# Side-chain replacements in a minibinder against a tetracycline repressor-like protein

The target, a tetracyclin repressor-like C-terminal domain-containing protein from Erythrobacteraceae: MSEKDIDQMRSRFAREAMALMERTGEEVTRTRLAAEFKIARARIEAVFPEESDLLEAITAEWFAPKIAVMDEVMASGLPPRRKMYEFFARRFVLLRQNFEEDPATFRLYVEMGERYFEYAQSYIDLGDHYLCELIAEAQADGHLTGMDVDFARSVINQMVLCYIQPYLIAMIGERLSEDKLAHIVDAIFDGLDAKDGGAGGSSQLQGV

The 67-residue starting binder: MLRYLIKLMFRNKEGAEPKADFLRYMAKKKGLSEEKRERIDELADRIEDADLDELQDIADEVIEVFS

The two are predicted to dock like this:
Amino acid sequence: MSEKDIDQMRSRFAREAMALMERTGEEVTRTRLAAEFKIARARIEAVFPEESDLLEAITAEWFAPKIAVMDEVMASGLPPRRKMYEFFARRFVLLRQNFEEDPATFRLYVEMGERYFEYAQSYIDLGDHYLCELIAEAQADGHLTGMDVDFARSVINQMVLCYIQPYLIAMIGERLSEDKLAHIVDAIFDGLDAKDGGAGGSSQLQGV
Amino acid sequence: MLRYLIKLMFRNKEGAEPKADFLRYMAKKKGLSEEKRERIDELADRIEDADLDELQDIADEVIEVFS
């Protein structure tokens, strides 16, 4: 039993649990998963020693398509402005589609992600790192040149928050659109640097 | 939890350089020792030329360094 075999079994059982969750509208236990798919208890417990291991695996499988999309965008040769738009838009479209297809199950996934915040933090860290790379690309292309990269990342994340935070998509998704997101990205590239919000000095922003 | 993210990232070879850079970023963010950061840097350098089997070996070694 190689590590690859164990990882494949974990992913398979997590996807089966997701299918059961989607049919029933309820969170899935190891006991219910084993009974539904006629899996030996010993096998389930070897892969998922605790209930939290199953829930972590389900959460990981739910985020996997979002990771794949980020990787595809980062590997692309797109110009910086388009690349940043696609980095946010492709994930937004996936999340909106998930919500529209099955709102109740989407909310269950959101609740599970909040409960297992450490995994969500790792996804946030990945997204933050990739966004910093996109900002550096924009700076090399002549945009955002007067900004600290980490400060720009923080501001940009707040500007697009409704398009990347799943529970906000569930709450106000009907008010969100690709066109509005494109306008936000254009505002980032056309005017984010050299803004002080009328405060009169960059030291106030740095002094926090 | 970082373990599961790393396993998912290395299911394919797309975006090898951004993946390598993410590992270096996390080594600093997690406050790993200079010795462990150098090990992560070495592992990250191997990603670009790795086949899928080697990528899984690299992922396992990375997870061990972070553990």
């Amino acid at each position: 039993m190689s590590e690859k075999d164990i990882d494949q079994m974990r992913s398979r059982f997590a996807r089966e649990a997701m299918a059961l969750m989607e049919r029933t509208g309820e969170e899935v236990t190891r006991t219910r998963l084993a009974a539904e798919f006629k899996i030996a208890r010993a096998r389930i417990e070897a892969v998922f020693p605790e209930e939290s291991d199953l829930l972590e695996a389900i959460t990981a499988e739910w985020f996997a398509p979002k990771i794949a999309v980020m990787d595809e965008v980062m590997a692309s040769g797109l110009p910086p402005r388009r690349k940043m738009y696609e980095f946010f838009a492709r994930r937004f479209v996936l999340l909106r589609q998930n919500f529209e297809e099955d709102p109740a199950t989407f909310r269950l996934y959101v609740e599970m992600g909040e409960r297992y915040f450490e995994y969500a933090q790792s996804y946030i860290d990945l997204g933050d790192h990739y966004l910093c790379e996109l900002i550096a690309e924009a700076q090399a292309d002549g945009h955002l040149t007067g900004m600290d990269v980490d400060f720009a990342r923080s501001v940009i994340n707040q500007m697009v928050l409704c398009y990347i935070q799943p529970y906000l998509i569930a709450m106000i998704g009907e008010r969100l659109s690709e066109d509005k997101l494109a306008h936000i990205v254009d505002a980032i590239f056309d005017g984010l640097d050299a803004k002080d919000g009328g405060a009169g000095g960059s030291s106030q922003l740095q002094g926090v | 939890m970082l373990r599961y993210l790393i396993k998912l990232m290395f299911r394919n070879k797309e975006g090898a350089e951004p993946k390598a850079d993410f590992l270096r970023y996390m080594a600093k963010k997690k406050g790993l020792s200079e010795e462990k950061r150098e090990r992560i840097d070495e592992l990250a350098d191997r990603i670009e030329d790795a086949d899928l089997d080697e990528l899984q070996d690299i992922a396992d070694e990375v997870i061990e360094v972070f553990s």

The site is helical. The binder's N-terminus and first helix lie against target Asp7, Arg10, Glu56, Ala60 and Tyr119, while its second helix faces target Asp71, Met74 and the stretch from Asp125 to Glu133. All structures and binding effects here come from computational prediction, not from experiments.

## The N-terminus and the start of helix 1

The p.Leu2Asn mutant is predicted to bind much better than the starting design. Leu2, in the N-terminal loop, only grazes target Ser122. Asn2 packs against target Glu56 and Tyr119, hydrogen-bonds to their backbones, and makes a backbone hydrogen bond with Ser122. Next door, binder Arg3 gains salt bridges to target Asp53 and Glu56. The short amide probably anchors this end of the chain, and the mutant becomes the current lead.

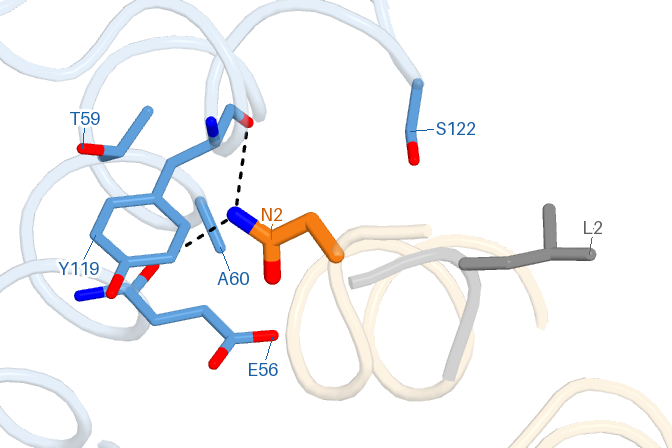
The p.Leu2Asn replacement near target Glu56, Tyr119 and Ser122, with the old side chain gray, the new one orange and target residues blue. Each close-up shows one of several predicted models, with close polar atoms joined by dashes; some don't hold up in repeat predictions, and the text doesn't count them.

With p.Tyr4Arg, the modelled interface deteriorates sharply. Tyr4 rests on target Arg10, Asp53, Glu56 and Ala57. Arg4 finds a salt bridge to target Asp7, but leaves Asp53 and Ala57 and brings its positive charge close to Arg10. The new ion pair apparently cannot make up for the ring's packing.

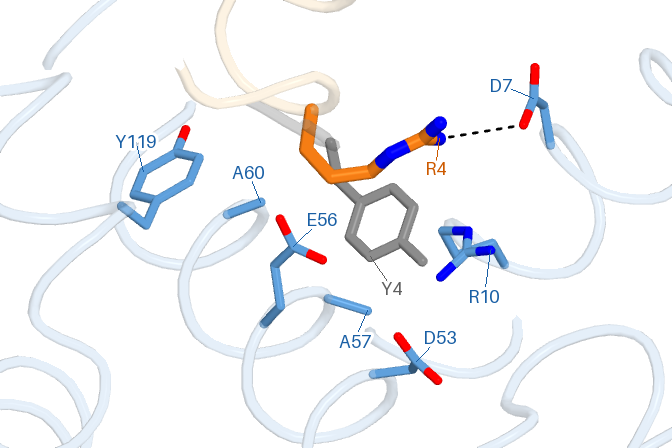
The p.Tyr4Arg replacement with target Asp7, Arg10, Asp53, Glu56 and Ala57.

The p.Arg3Lys mutant is expected to be a weaker binder. Arg3 pairs with target Asp53 and Glu56, whereas Lys3 merely brushes Asp53. The charge is unchanged, so the reach and broad hydrogen-bonding edge of the guanidinium group are likely what matter.

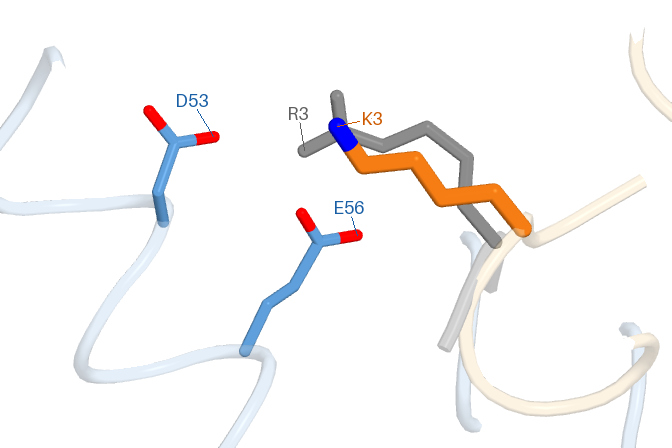
The p.Arg3Lys replacement beside target Asp53 and Glu56.

Lengthening the amide with p.Asn2Gln gives a mutant predicted to bind far worse. Gln2 still hydrogen-bonds to target Glu56, but lacks asparagine's bonds to the Glu56 and Tyr119 backbones, and binder Arg3 loses its salt bridges. An extra methylene seems enough to spoil the fit.

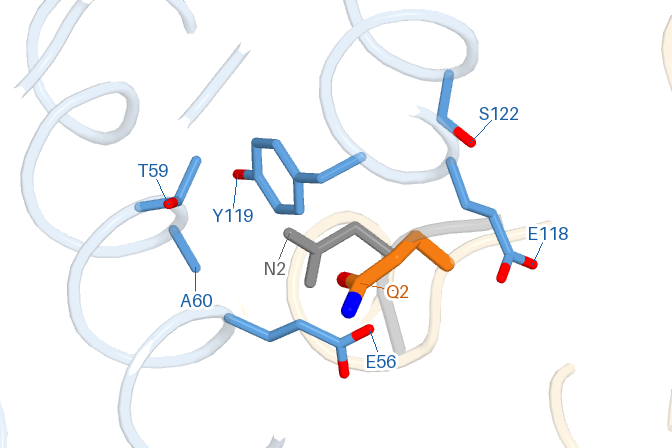
The p.Asn2Gln replacement among target Glu56, Glu118, Tyr119 and Ser122.

## Along helices 1 and 2

The p.Lys19Glu mutant is expected to be a much weaker binder. In the current lead, Lys19 of helix 2 forms a salt bridge with target Asp71. The mutant cannot be placed reliably on the target, so its contacts are unknown, but turning that attraction into a repulsion is a plausible cause.

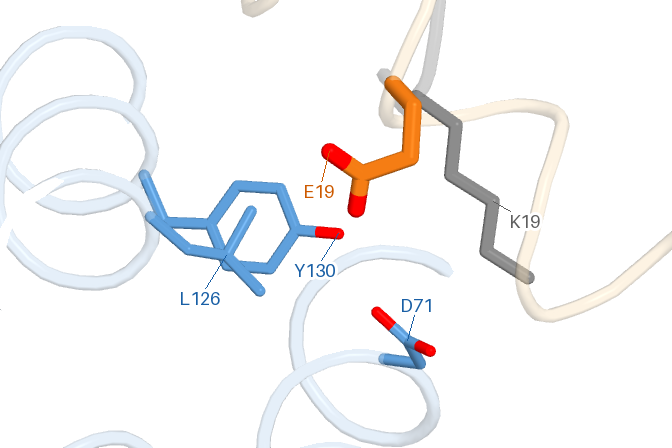
The p.Lys19Glu mutant overlaid on the earlier design's pose, near target Asp71, Leu126 and Tyr130.

For p.Leu8Glu, predicted binding is essentially unchanged, and the current lead stays. Leu8 in helix 1 touches target Ala60 and Glu61, while Glu8 lies against Ala64 and Ile67, perhaps packing through its aliphatic stem. Binder Asn2 loses its bonds to the Glu56 and Tyr119 backbones here too, so that loss alone need not be costly.

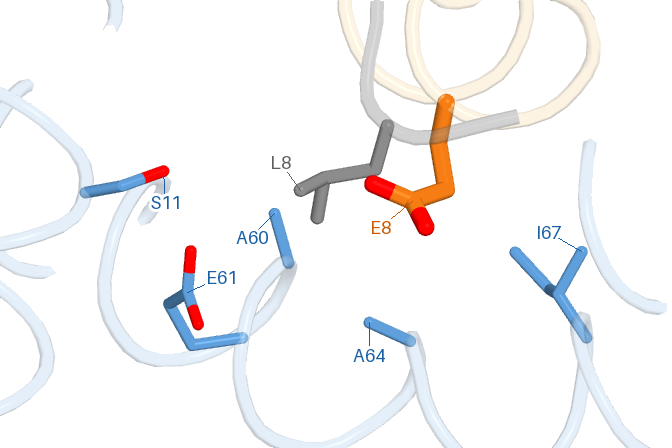
The p.Leu8Glu replacement with target Ala60, Glu61, Ala64 and Ile67.

The modelled interface deteriorates greatly with p.Asp21Lys. Asp21 in helix 2 sits near the like-charged target Glu133, and Lys21 forms a salt bridge with it. That looks favorable, and the local contacts do not explain the outcome. Farther away, binder Asn2 shifts and Arg3 approaches target Arg10, though neither change is clearly the cause.

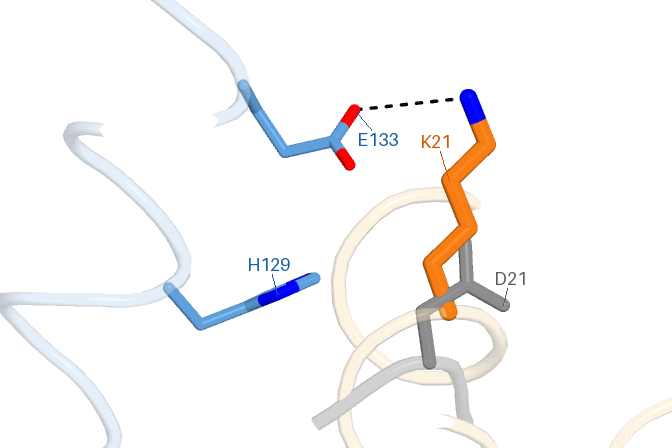
The p.Asp21Lys replacement beside target His129 and Glu133.

## The N-terminal contacts and the face of helix 1

The p.Asn2Lys mutant is predicted to bind much worse, and no dependable bound arrangement emerges for it. Lysine is long and has no amide with which to copy the hydrogen bonds of Asn2. Together with leucine and glutamine, it suggests that this spot selects for both size and polar geometry.

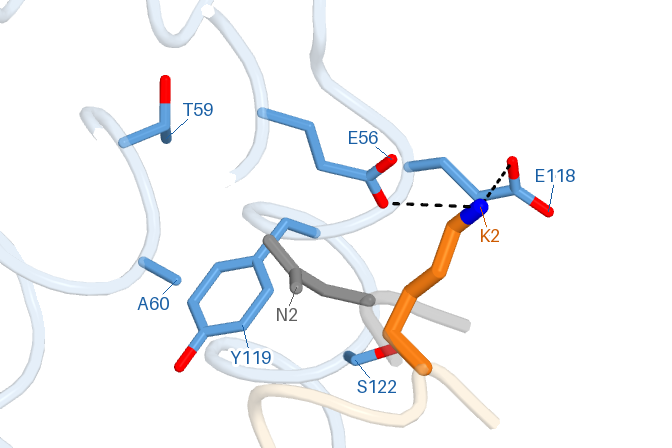
The p.Asn2Lys replacement with target Glu56, Thr59, Tyr119 and Ser122.

With p.Arg3Thr, the design is expected to be a far weaker binder. Thr3 keeps a backbone hydrogen bond with target Glu56, but is short and neutral, and the salt bridges to target Asp53 and Glu56 vanish. As with lysine, failure to engage this acidic pair is the likely problem.

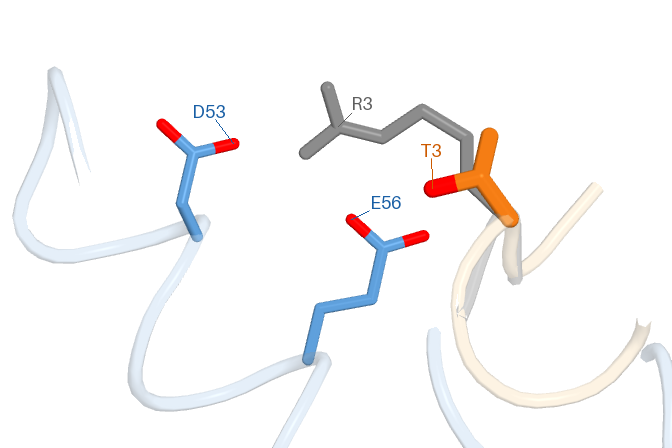
The p.Arg3Thr replacement next to target Asp53 and Glu56.

The modelled interface also deteriorates with p.Tyr4Asn. Asn4 touches target Ala60 and Tyr119 instead of the patch from Arg10 to Ala57 that tyrosine covers. Both replacements at this position point to the value of a broad ring. Arginine may fare worse because it also crowds a positive charge against Arg10.

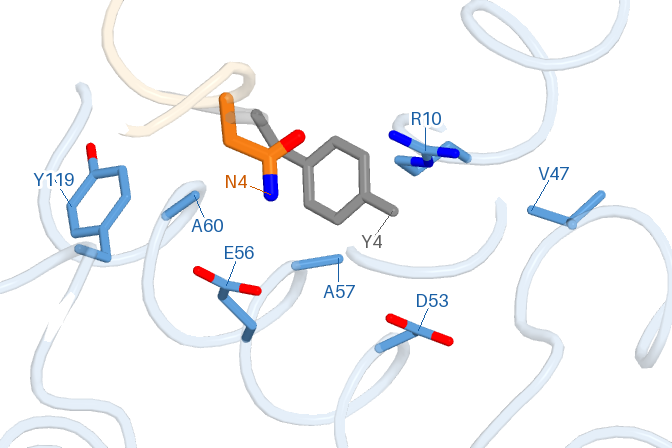
The p.Tyr4Asn replacement with target Arg10, Asp53, Glu56, Ala60 and Tyr119.

The p.Lys7Ser mutant is predicted to bind far worse. Binder Lys7 packs against target Asp7 and forms a salt bridge with it, while Ser7 makes no lasting contact with the target. Serine presumably lacks both the length and the charge required.

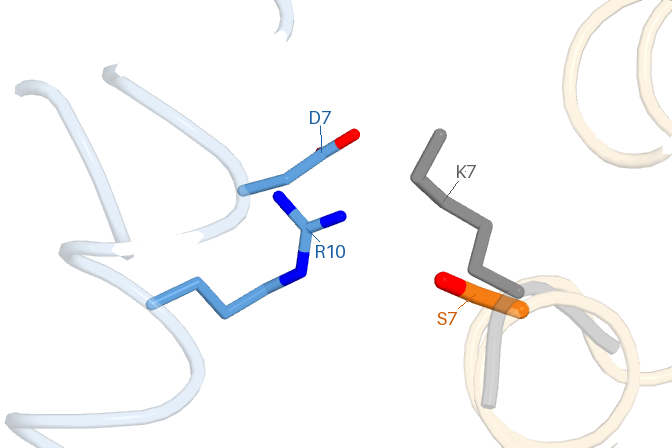
The p.Lys7Ser replacement facing target Asp7 and Arg10.

A much weaker binder is likewise expected from p.Lys7Asn. Asn7 only just reaches target Asp7 and cannot form an ion pair, which supports the idea that polarity alone is not enough here.

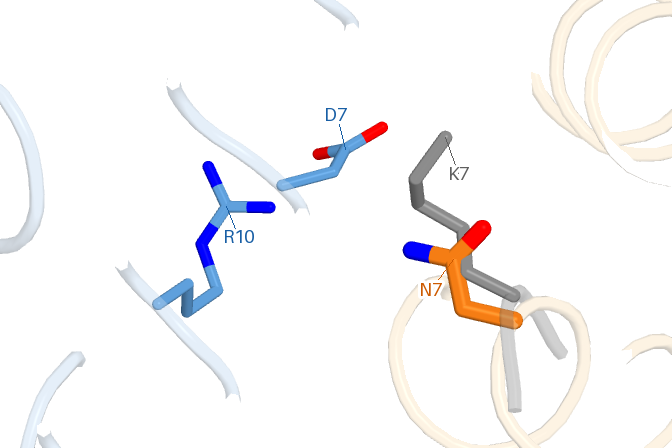
The p.Lys7Asn replacement facing target Asp7 and Arg10.

Predicted binding is much worse for p.Arg11Leu, which yields no trustworthy placement on the target. Binder Arg11 contacts target Ser11 and Glu61 in the starting design, but has no persistent partner in the current lead, so the contacts do not account for this. Leucine may simply suit these polar surroundings poorly.

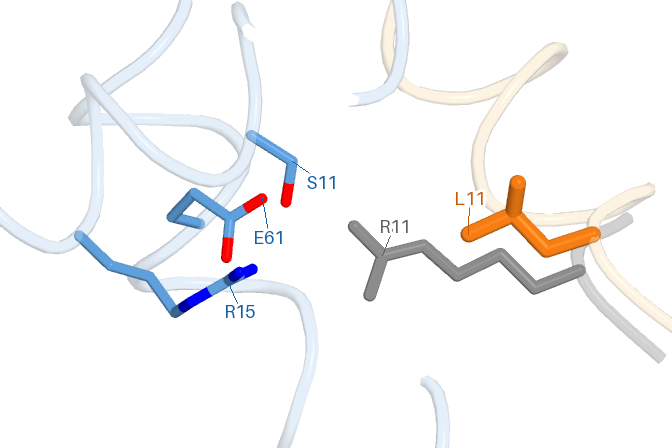
The p.Arg11Leu replacement near target Ser11, Arg15 and Glu61.

## Helix 2 and helix 4

With p.Pro18Arg, the modelled interface improves greatly. Pro18 in helix 2 touches target Tyr130, and the longer Arg18 packs against both Tyr130 and Met74. Farther along the helix, binder Lys29 and Lys30 gain salt bridges to target Asp128 and Asp125, respectively, although Lys19 loses its bridge to Asp71. Arg18 forms no ion pair itself, so the benefit may come from added packing and a reseated helix. This mutant is now the current lead.

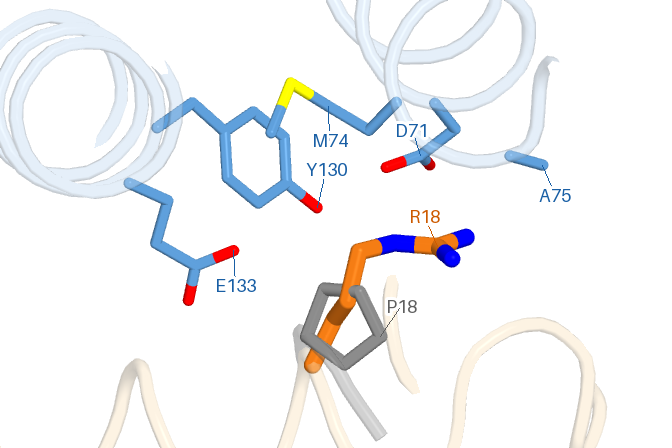
The p.Pro18Arg replacement with target Asp71, Met74, Ala75 and Tyr130.

Added to that design, p.Met26Lys is predicted to bind better. Met26 has no stable partner on the target, whereas Lys26 hydrogen-bonds to target Ser122 and forms a salt bridge with Asp125. An amine appears to suit this acidic, polar surface better than a thioether. Binder Arg18 also extends its packing to target Asp71 and Ala75, while Asn2 and Leu5 let go of Ser122. The mutant takes over as the current lead.

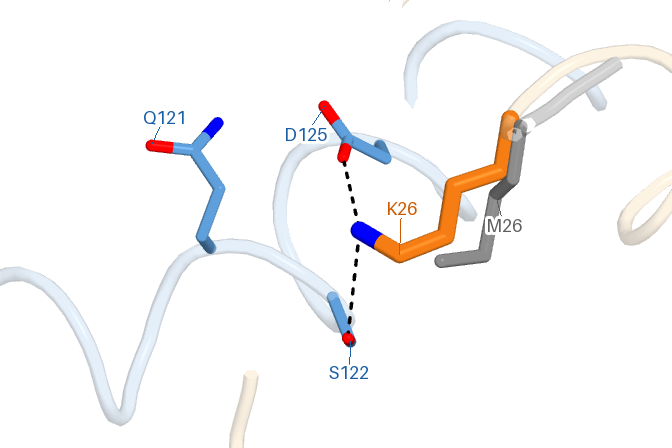
The p.Met26Lys replacement near target Gln121, Ser122 and Asp125.

The p.Tyr25Arg mutant is expected to be a much weaker binder. Tyr25 lies against target Asp128 and His129, but Arg25 moves to Cys132 and forms no salt bridge despite the nearby acids. Binder Arg18 also slips off target Asp71 and Ala75. The flat ring probably helps seat helix 2 in a way that a flexible cation does not.

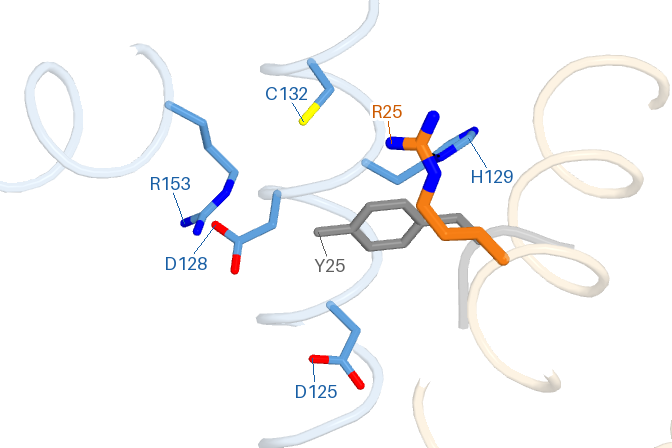
The p.Tyr25Arg replacement with target Asp128, His129, Cys132 and Arg153.

In helix 4, p.Asp53His leaves predicted binding about the same and is not carried forward. Binder Asp53 pairs with target Lys4, while His53 makes no consistent contact. This salt bridge seems to contribute little, perhaps because it lies at the rim of the site.

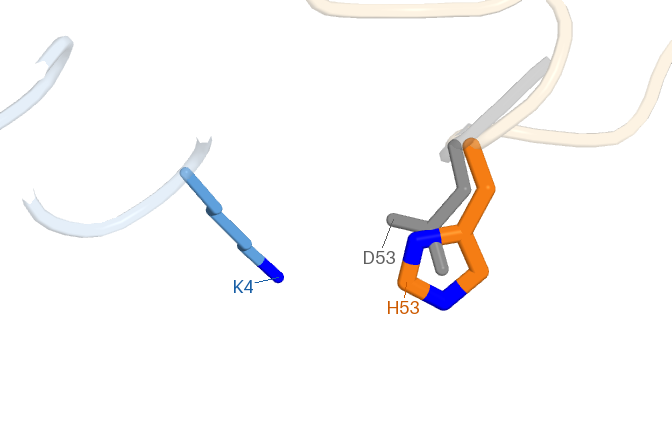
The p.Asp53His replacement in the binder, opposite target Lys4.

## The resulting interface

The best design is p.Leu2Asn/p.Pro18Arg/p.Met26Lys. It is predicted to bind far better than the starting design, and its interface is modelled with confidence.

Its sequence: MNRYLIKLMFRNKEGAERKADFLRYKAKKKGLSEEKRERIDELADRIEDADLDELQDIADEVIEVFS

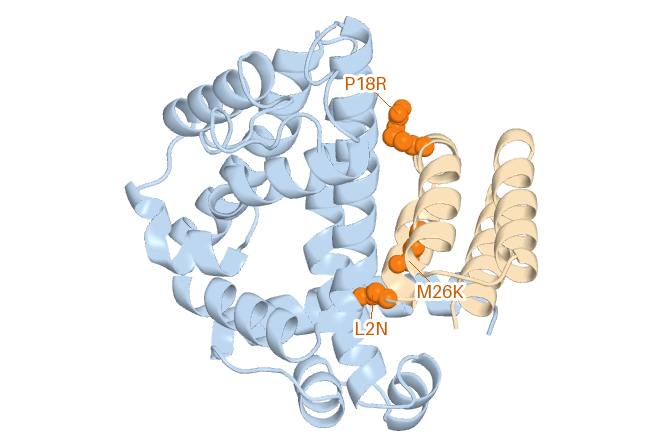
The whole final complex, with the target pale blue, the binder pale orange and the side chains that differ from the start as orange spheres.

At the binder's N-terminal end, the predictions favor a short amide at position 2 for the target's Glu56 and Tyr119 backbones, and arginine at 3 for target Asp53 and Glu56. They also favor tyrosine at 4 against target Arg10 and Ala57, lysine at 7 for target Asp7, and arginine over leucine at 11.

On helix 2, they favor arginine at 18 along target Met74 and Tyr130, lysine at 19 near Asp71, tyrosine at 25 against His129, and lysine at 26 for Ser122 and Asp125. Binder Leu5 and Phe22 supply further packing but were never varied, and positions 8 and 53 each tolerate the replacement tried.

The predictions argue against an acid at 19, short neutral residues at 3 and 7, and even the conservative swaps to glutamine at 2 or lysine at 3. Although the site is acidic, adding positive charge is no general recipe: it is disfavored at 2, 4, 21 and 25, even where it creates a salt bridge.